# Binding an exposed hydrophobic patch on a DUF2147 protein

How does a small protein grip a surface where greasy side chains sit beside exposed backbone and positive charges? Nonpolar groups need covering, while polar groups that lose their water need new partners. This is the problem posed by a site on the target, a DUF2147 domain-containing protein from Pseudomonadota.

Target sequence: MRFYCLALLAALPAAAHAAEPITGQWVTKEAKAIVTIAPCGGGLLCGKVTKALKPFTEGNGLDIRNPDPALRTRPIVGLTILSGFKDTGRDWRGRIYNPEEGRDYRSILRRLPDGSLEVKGCWGIFCQTQNWKAVR

Starting minibinder, 72 residues: DEAEILRSMDPGQVDLDFDENNIDEVREKFIASREKVLKENPGDEKAQKFFEEMGKNYAEKSAKLKKEAAQQ

The predicted pose of the binder on its target:
């Protein structure tokens, strides 16, 4: 009689004081693009548009609404739109740039229990929320 | 312009950023924002509707937070 020994009982640390991880690839609202969230130094996370899923019809895929004229010729694919995200224990906080408006906002990112990403853009106390789906 | 930014938001998808730790601070900021915007934009029905809907949002979220705190 042979028994296979399962010696892997790793007690995973409770991450009760750390926010759920948000790194990875995310499909934005209306499936327009993929944003990849990864470390960008100093314990911060940043998010870059890594693929267009639908054509950017206005501006031929360029950042034409940016308030800085010198930046208007840069492509949206490759653009960092999530910047400076810090772990607060329950969520991630930083800034989001919306190239369709040419505006940046205070932003709150949180992984939801269903595995999607809650993305908030806030002006003062007023926030608008999107849900981005994980790329499998 | 504060009123222009707020009017560009979809009121059905706007939420107030608060939890049990800052609910009173957010209430004070909401009242101050409403007073300022409506004083500076008299007769602006779109701004009036925006703040009416946000008042309902505040009341609903506040009630949920109180219910959740009572169940701890």
């Amino acid at each position: 009689m042979r028994f296979y020994c399962l010696a892997l009982l790793a007690a995973l640390p409770a991450a009760a004081h750390a926010a759920e991880p948000i790194t990875g690839q995310w499909v934005t609202k209306e499936a327009k693009a993929i944003v990849t969230i990864a470390p960008c130094g100093g314990g911060l996370l940043c998010g870059k548009v890594t693929k267009a899923l639908k054509p950017f019809t206005e501006g031929n895929g360029l950042d034409i609404r940016n308030p800085d004229p010198a930046l208007r010729t840069r492509p949206i694919v490759g653009l960092t739109i999530l910047s400076g995200f810090k772990d607060t224990g329950r969520d991630w906080r930083g800034r989001i740039y919306n190239p369709e408006e040419g505006r940046d906002y205070r932003s709150i990112l949180r992984r939801l229990p269903d595995g999607s990403l809650e993305v908030k853009g806030c002006w003062g106390i007023f926030c608008q929320t999107q849900n981005w789906k994980a790329v499998r | 312009d504060e009123a222009e930014i707020l009017r560009s938001m979809d009121p059905g998808q706007v939420d107030l950023d608060f939890d049990e730790n800052n609910i009173d601070e957010v209430r004070e900021k909401f009242i101050a924002s409403r007073e300022k915007v409506l004083k500076e934009n008299p007769g602006d029905e779109k701004a009036q509707k925006f703040f009416e809907e946000m008042g309902k949002n505040y009341a609903e979220k506040s009630a949920k937070l109180k219910k959740e705190a009572a169940q701890q």

Every structure and binding effect described here is computed rather than measured.

In the starting design, the binder's three helices and the loop after helix 1 gather around target residues I125 and F126. That loop also hydrogen-bonds to the target's backbone. Edits always refer to the binder, and each trial is compared with the baseline, the best design so far.

## Trial 1: E2K, M9A and D15P

Does this variant enhance binding to the target?

Result: No, it greatly reduces predicted binding, and the edits are dropped.

In the baseline, binder E2 grazes target W123, binder M9 lies against target F126 and Q128, and binder D15 shares a backbone hydrogen bond with target C127. The variant cannot be placed reliably. Alanine removes nonpolar bulk and proline lacks a backbone NH, so either could hurt, as might the charge reversal.

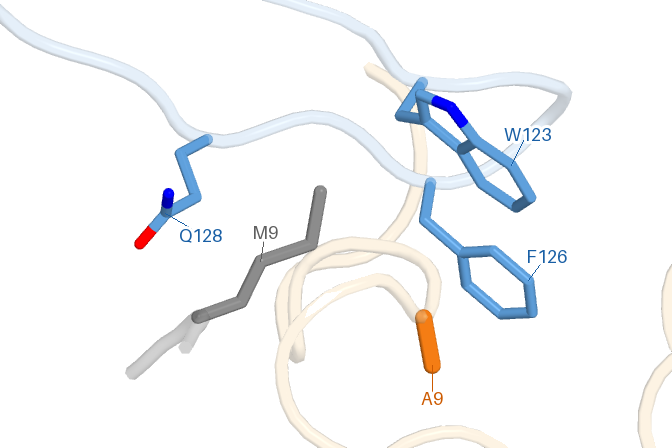
M9A, with the variant laid onto the earlier pose, showing the old side chain in gray, the new in orange, and target W123, F126 and Q128 in blue. Each close-up shows one of several predicted models, with close polar atoms joined by dashes; the discussion ignores those that don't recur across predictions.

## Trial 2: M9Y and F30Y

Would I regret ordering this pair, binding-wise?

Result: Probably; predicted binding gets worse, so the baseline stays.

Binder M9 in the loop and F30 in helix 2 both touch target F126. The variant has no dependable bound structure. Tyrosine's hydroxyl may be costly to bury beside that ring, but neither edit is tested alone.

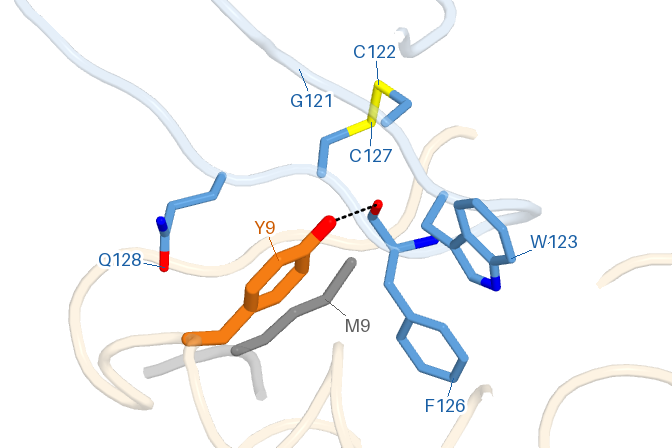
M9Y near target W123, F126 and Q128.

## Trial 3: Q13G

Would this variant bind more weakly than the baseline, or more strongly?

Result: More weakly, the prediction says, and Q13 is retained.

Binder Q13 hydrogen-bonds from the loop to target K29. With glycine, the binder's placement becomes uncertain. Losing the side chain and making the loop more flexible are both plausible causes.

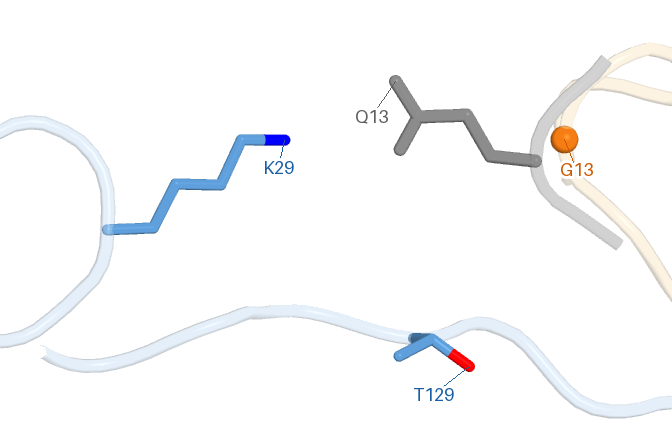
Q13G with target K29 and T129.

## Trial 4: I5F and E35K

Is binding worse or better with these edits?

Result: Worse, as modelled. Neither is kept.

Binder I5, in helix 1, rests against target R103 and W123, whereas binder E35, in helix 2, has no lasting contact. No trustworthy arrangement emerges for the variant. Phenylalanine may crowd the space that isoleucine fills, though the charge reversal could also contribute.

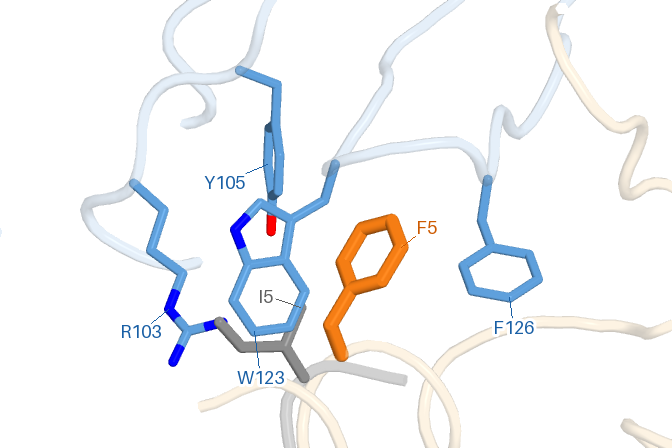
I5F among target R103, Y105, W123 and F126.

## Trial 5: K66E

Does K66E enhance binding to the target?

Result: No, predicted binding is essentially unaltered, and the baseline keeps K66.

Neither lysine nor glutamate at this helix 3 position engages the target consistently, which probably explains why reversing the charge matters so little.

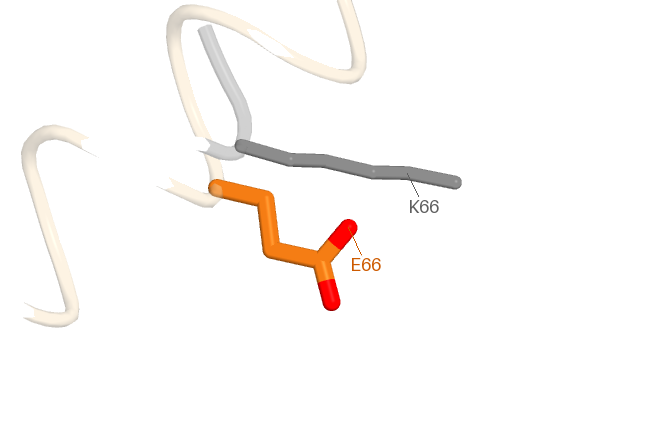
K66E, with no target residue near enough to draw.

## Trial 6: D17L and F50Y

Is this a pair I would regret ordering?

Result: Probably; computed binding gets worse, and both edits are discarded.

Binder D17, in the loop, forms a salt bridge with target R106, a backbone hydrogen bond with target I125, and a close contact with target C127. Binder F50, in helix 3, meets target F126. The variant's binding mode is unresolved. Leucine cannot make the salt bridge and tyrosine adds polarity, so both are suspects.

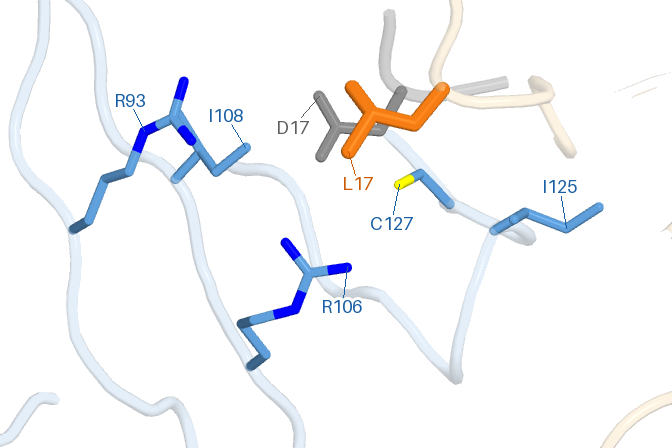
D17L near target R93, R106, I125 and C127.

## Trial 7: V26L and A32K

Would this variant bind more weakly than the baseline, or more strongly?

Result: More strongly, by prediction. It becomes the baseline.

Both edits lie in helix 2. Binder position 26 touches target I125 before and after, while position 32 makes no stable contact either way. Elsewhere, binder D17 now nestles against target I125, and binder D19 and E20 gain salt bridges with target K120 and R93, respectively. The longer leucine may help seat the loop, but its effect cannot be separated from that of A32K.

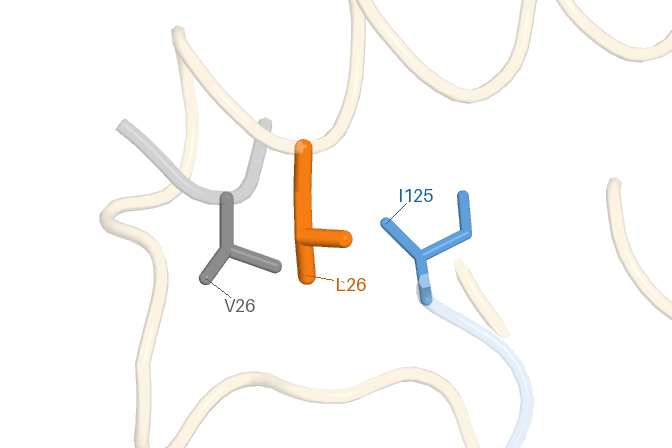
V26L beside target I125.

## Trial 8: D19E

Is binding worse or better with D19E?

Result: Better, as computed, and the edit is carried forward.

Aspartate at this loop position pairs with target K120. Glutamate keeps that salt bridge and also reaches target R110. Its extra methylene presumably gives the same negative charge easier access to these basic side chains.

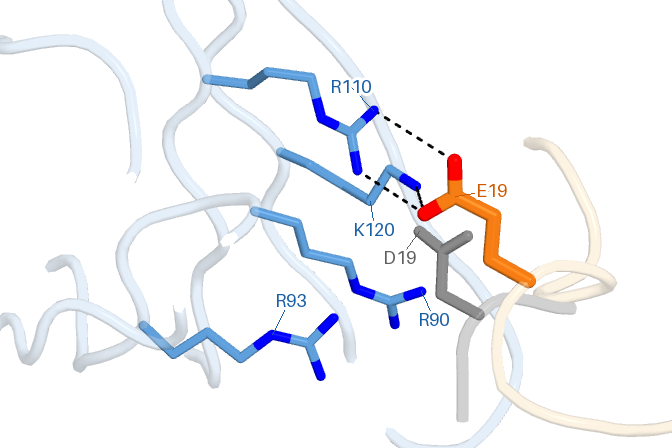
D19E with target R90, R93, R110 and K120.

## Trial 9: F30L, D44S and N57Q

Does this variant enhance binding to the target?

Result: Yes, it enhances predicted binding. All three edits join the baseline.

Binder L30 lies against target I125 and F126, as phenylalanine does in the preceding baseline. Binder positions 44, in a loop, and 57, in helix 3, have no persistent target contact before or after. Leucine may fit more comfortably, but the unchanged contacts do not explain the gain or identify its source.

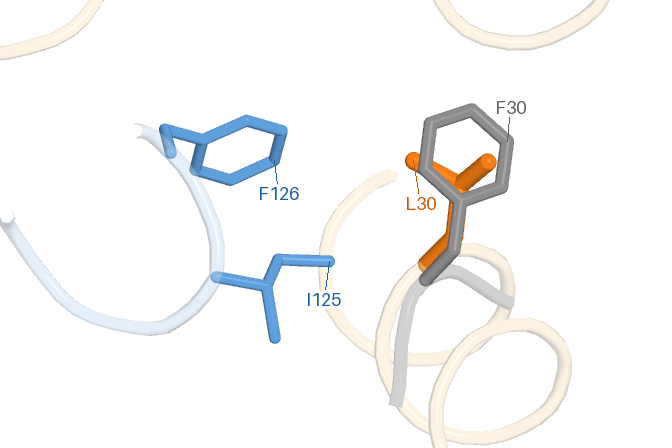
F30L beside target I125 and F126.

## Trial 10: E2P and I5L

Would I regret ordering these edits, binding-wise?

Result: Probably; binding is expected to get worse. The baseline stands.

In helix 1, binder position 2 touches target W123 as either glutamate or proline. Leucine at position 5 keeps target W123 but loses target R103. Binder L26 also parts from target I125, and binder E19 approaches the like charge of target D91. Together, these changes suggest a less favorable seating of the binder.

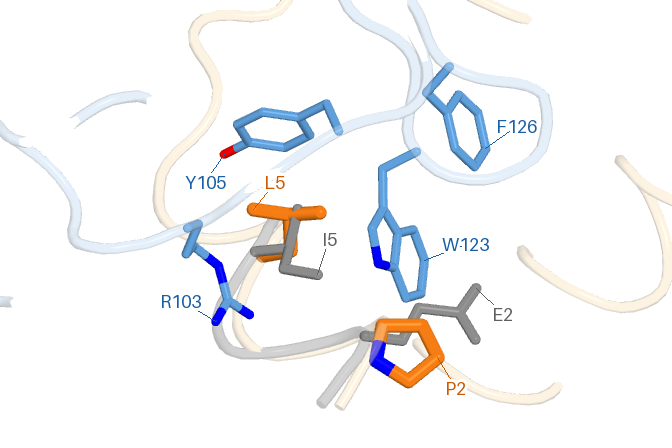
I5L and E2P with target R103, Y105, W123 and F126.

## Trial 11: M9Q

Would M9Q make binding weaker than the baseline's, or stronger?

Result: Much weaker, according to the prediction. M9 stays.

Methionine covers target F126 and Q128; with glutamine, no convincing complex is found. The two side chains are similar in length, so this lone edit suggests that the position needs methionine's nonpolar character.

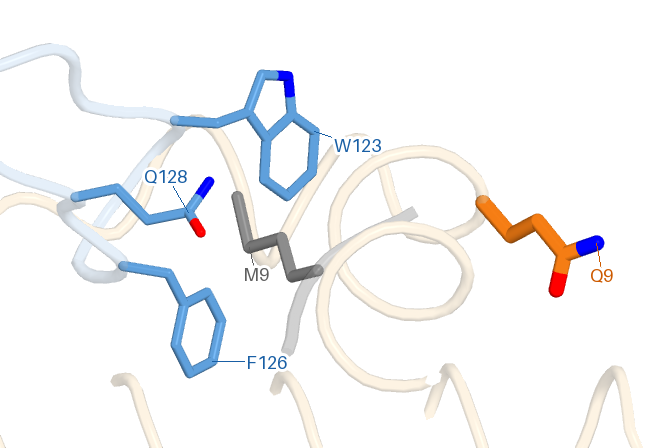
M9Q, with the variant laid onto the earlier pose, beside target W123, F126 and Q128.

## Trial 12: L16F and E20Y

Is binding worse or better with this pair?

Result: Far worse, as modelled, and both are dropped.

In the binder's loop, L16 contacts target I125 and F126, and E20 pairs with target R93. The variant's contacts cannot be established. A bulky ring may overfill leucine's space, and tyrosine lacks the charge for a salt bridge.

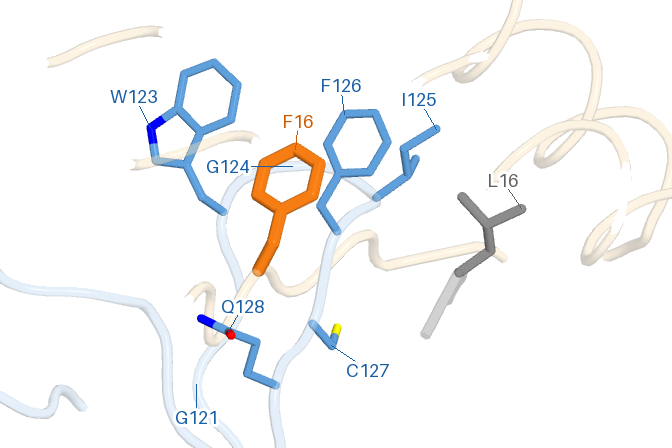
L16F, with the variant laid onto the earlier pose, near target W123, I125, F126 and C127.

## Trial 13: L16V, N21Q and L26F

Does this combination enhance binding to the target?

Result: No, it sharply reduces predicted binding, leaving the baseline unchanged.

All three binder residues meet target I125, N21 only lightly from the loop, and L16 also reaches target F126. The variant has no reliable placement. Shrinking one leucine while enlarging another may distort the pocket around target I125, though no single edit can be blamed.

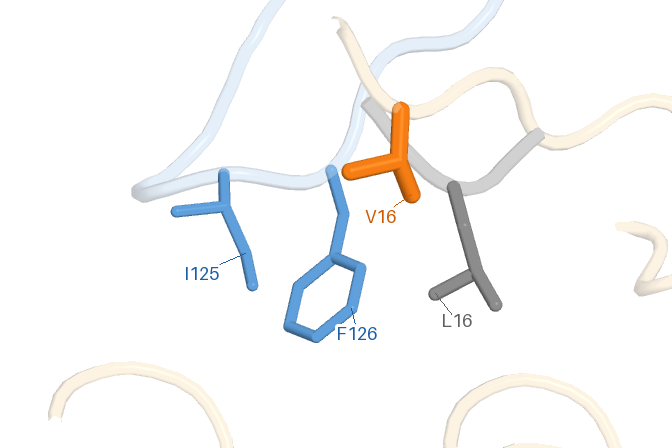
L16V beside target I125 and F126.

## Trial 14: I5A, M9L and N21D

Is this a variant I would regret ordering?

Result: Probably; computed binding gets far worse. It is set aside.

Alanine at binder position 5 retains target W123 but loses target R103. Leucine at position 9 only brushes target F126 and Q128, where methionine fits closely. Binder position 21 still skims target I125, while binder E19 loses its salt bridge to target K120. The shorter side chains at 5 and 9 plausibly loosen the interface.

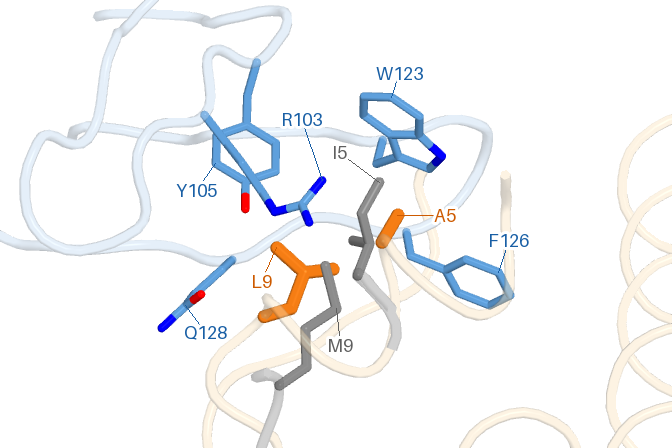
M9L and I5A with target R103, W123, F126 and Q128.

## Trial 15: I5V, V14I and L30E

Would this variant bind more weakly than the baseline, or more strongly?

Result: Much more weakly, by prediction. None of the edits is kept.

In the baseline, binder I5 touches target R103 and W123, binder V14 touches target F126 and Q128, and binder L30 touches target I125 and F126. How the variant would sit is unclear. Burying glutamate against nonpolar groups seems the likeliest penalty, although the other edits may add to it.

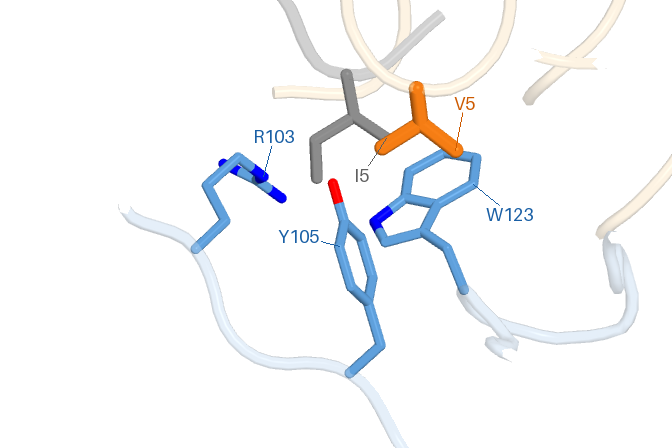
I5V near target R103, Y105 and W123.

## Trial 16: Q13G

Is binding worse or better with Q13G on the present baseline?

Result: Far worse, as predicted for this background. Q13 remains.

Binder Q13 now only grazes target K29, C127 and Q128, yet glycine again leaves the complex poorly defined. Such light contacts hardly explain the loss. Both glycine trials fit the idea that a more flexible loop is harder to hold in its binding shape.

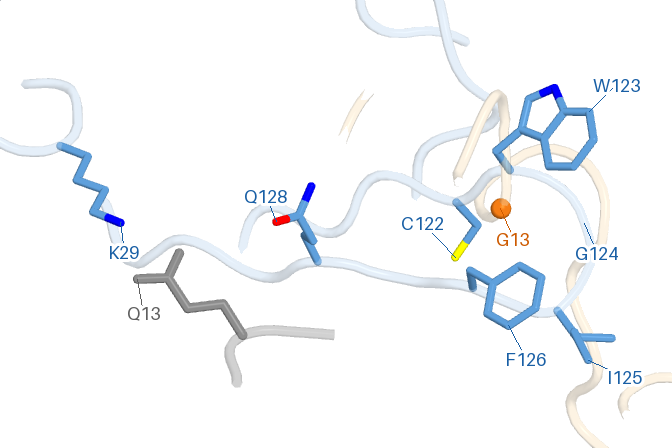
Q13G, with the variant laid onto the earlier pose, near target K29, F126 and Q128.

## Trial 17: F50Y

Does F50Y alone enhance binding to the target?

Result: No, it greatly reduces modelled binding, so F50 is retained.

Tyrosine still rests on target F126, as phenylalanine does, but binder L26 loses contact with target I125. The only addition is a hydroxyl, which may be poorly accommodated in this nonpolar pocket and disturb nearby packing.

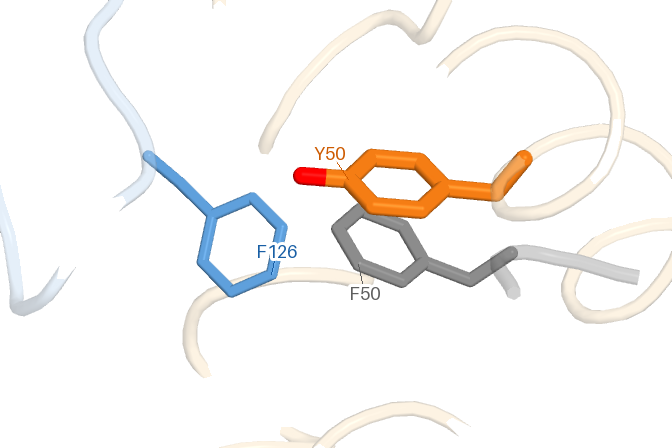
F50Y beside target F126.

## Trial 18: D10S

Would I regret ordering D10S, binding-wise?

Result: Probably; predicted binding gets far worse, and the edit is dropped.

Binder D10 lightly touches target Q128, whereas serine holds no regular contact. Binder I5, L6 and V14 lose their packing against target R103, F126 and Q128, respectively, although binder E19 gains a salt bridge with target R90. Aspartate may help organize the junction between helix 1 and the loop.

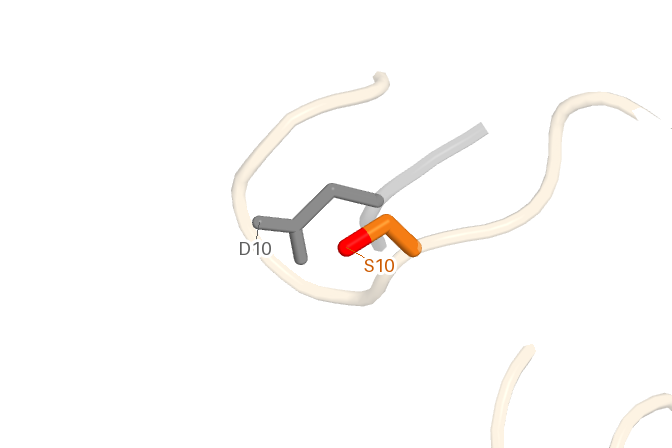
D10S, with the old binder laid onto the new pose and no target residue near enough to draw.

## The final design

The best design is the one from trial 9, carrying D19E, V26L, F30L, A32K, D44S and N57Q. It is predicted to bind far better than the start, and its interface is modelled with confidence.

Final sequence: DEAEILRSMDPGQVDLDFEENNIDELREKLIKSREKVLKENPGSEKAQKFFEEMGKQYAEKSAKLKKEAAQQ

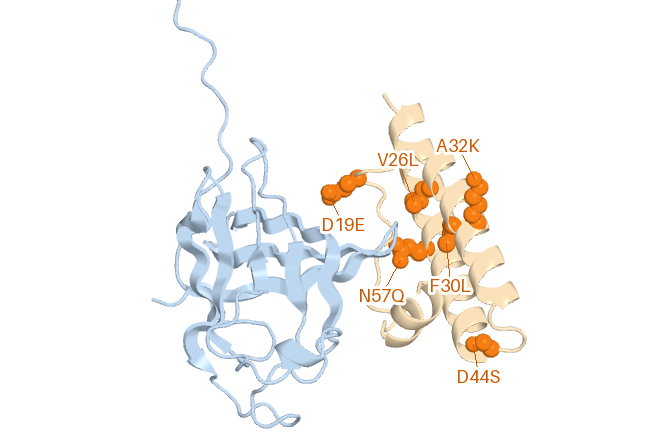
The whole final complex, with the target pale blue, the binder pale orange, and side chains that differ from the start as orange spheres.

## What this target wants from a binder

The predictions favor a closely fitted, largely nonpolar pocket around target I125 and F126. Binder L16 and L30 touch both, L26 covers the isoleucine, and L6, M9, V14, F50, F51 and M54 surround the phenylalanine. Single edits support methionine at 9 and phenylalanine at 50. Evidence for leucine at 16, 26 and 30 comes only from combined edits, as does that for binder I5 against target R103 and W123.

They also favor an acidic loop that pairs with the target's backbone. Binder D15 and D17 hydrogen-bond to the backbone of target C127 and I125, while binder D17, E19 and E20 form salt bridges with target R106, K120 and R93, respectively. Glutamate does better than aspartate at 19, although its link to target R110 does not persist in the final model. From helix 1, binder E4 pairs with target R103.

The predictions argue against adding polar groups to the pocket, resizing several of its residues at once, or stripping away salt-bridging acids. They also favor keeping binder D10 and Q13, since a residue that scarcely meets the target may still hold the binding loop in shape.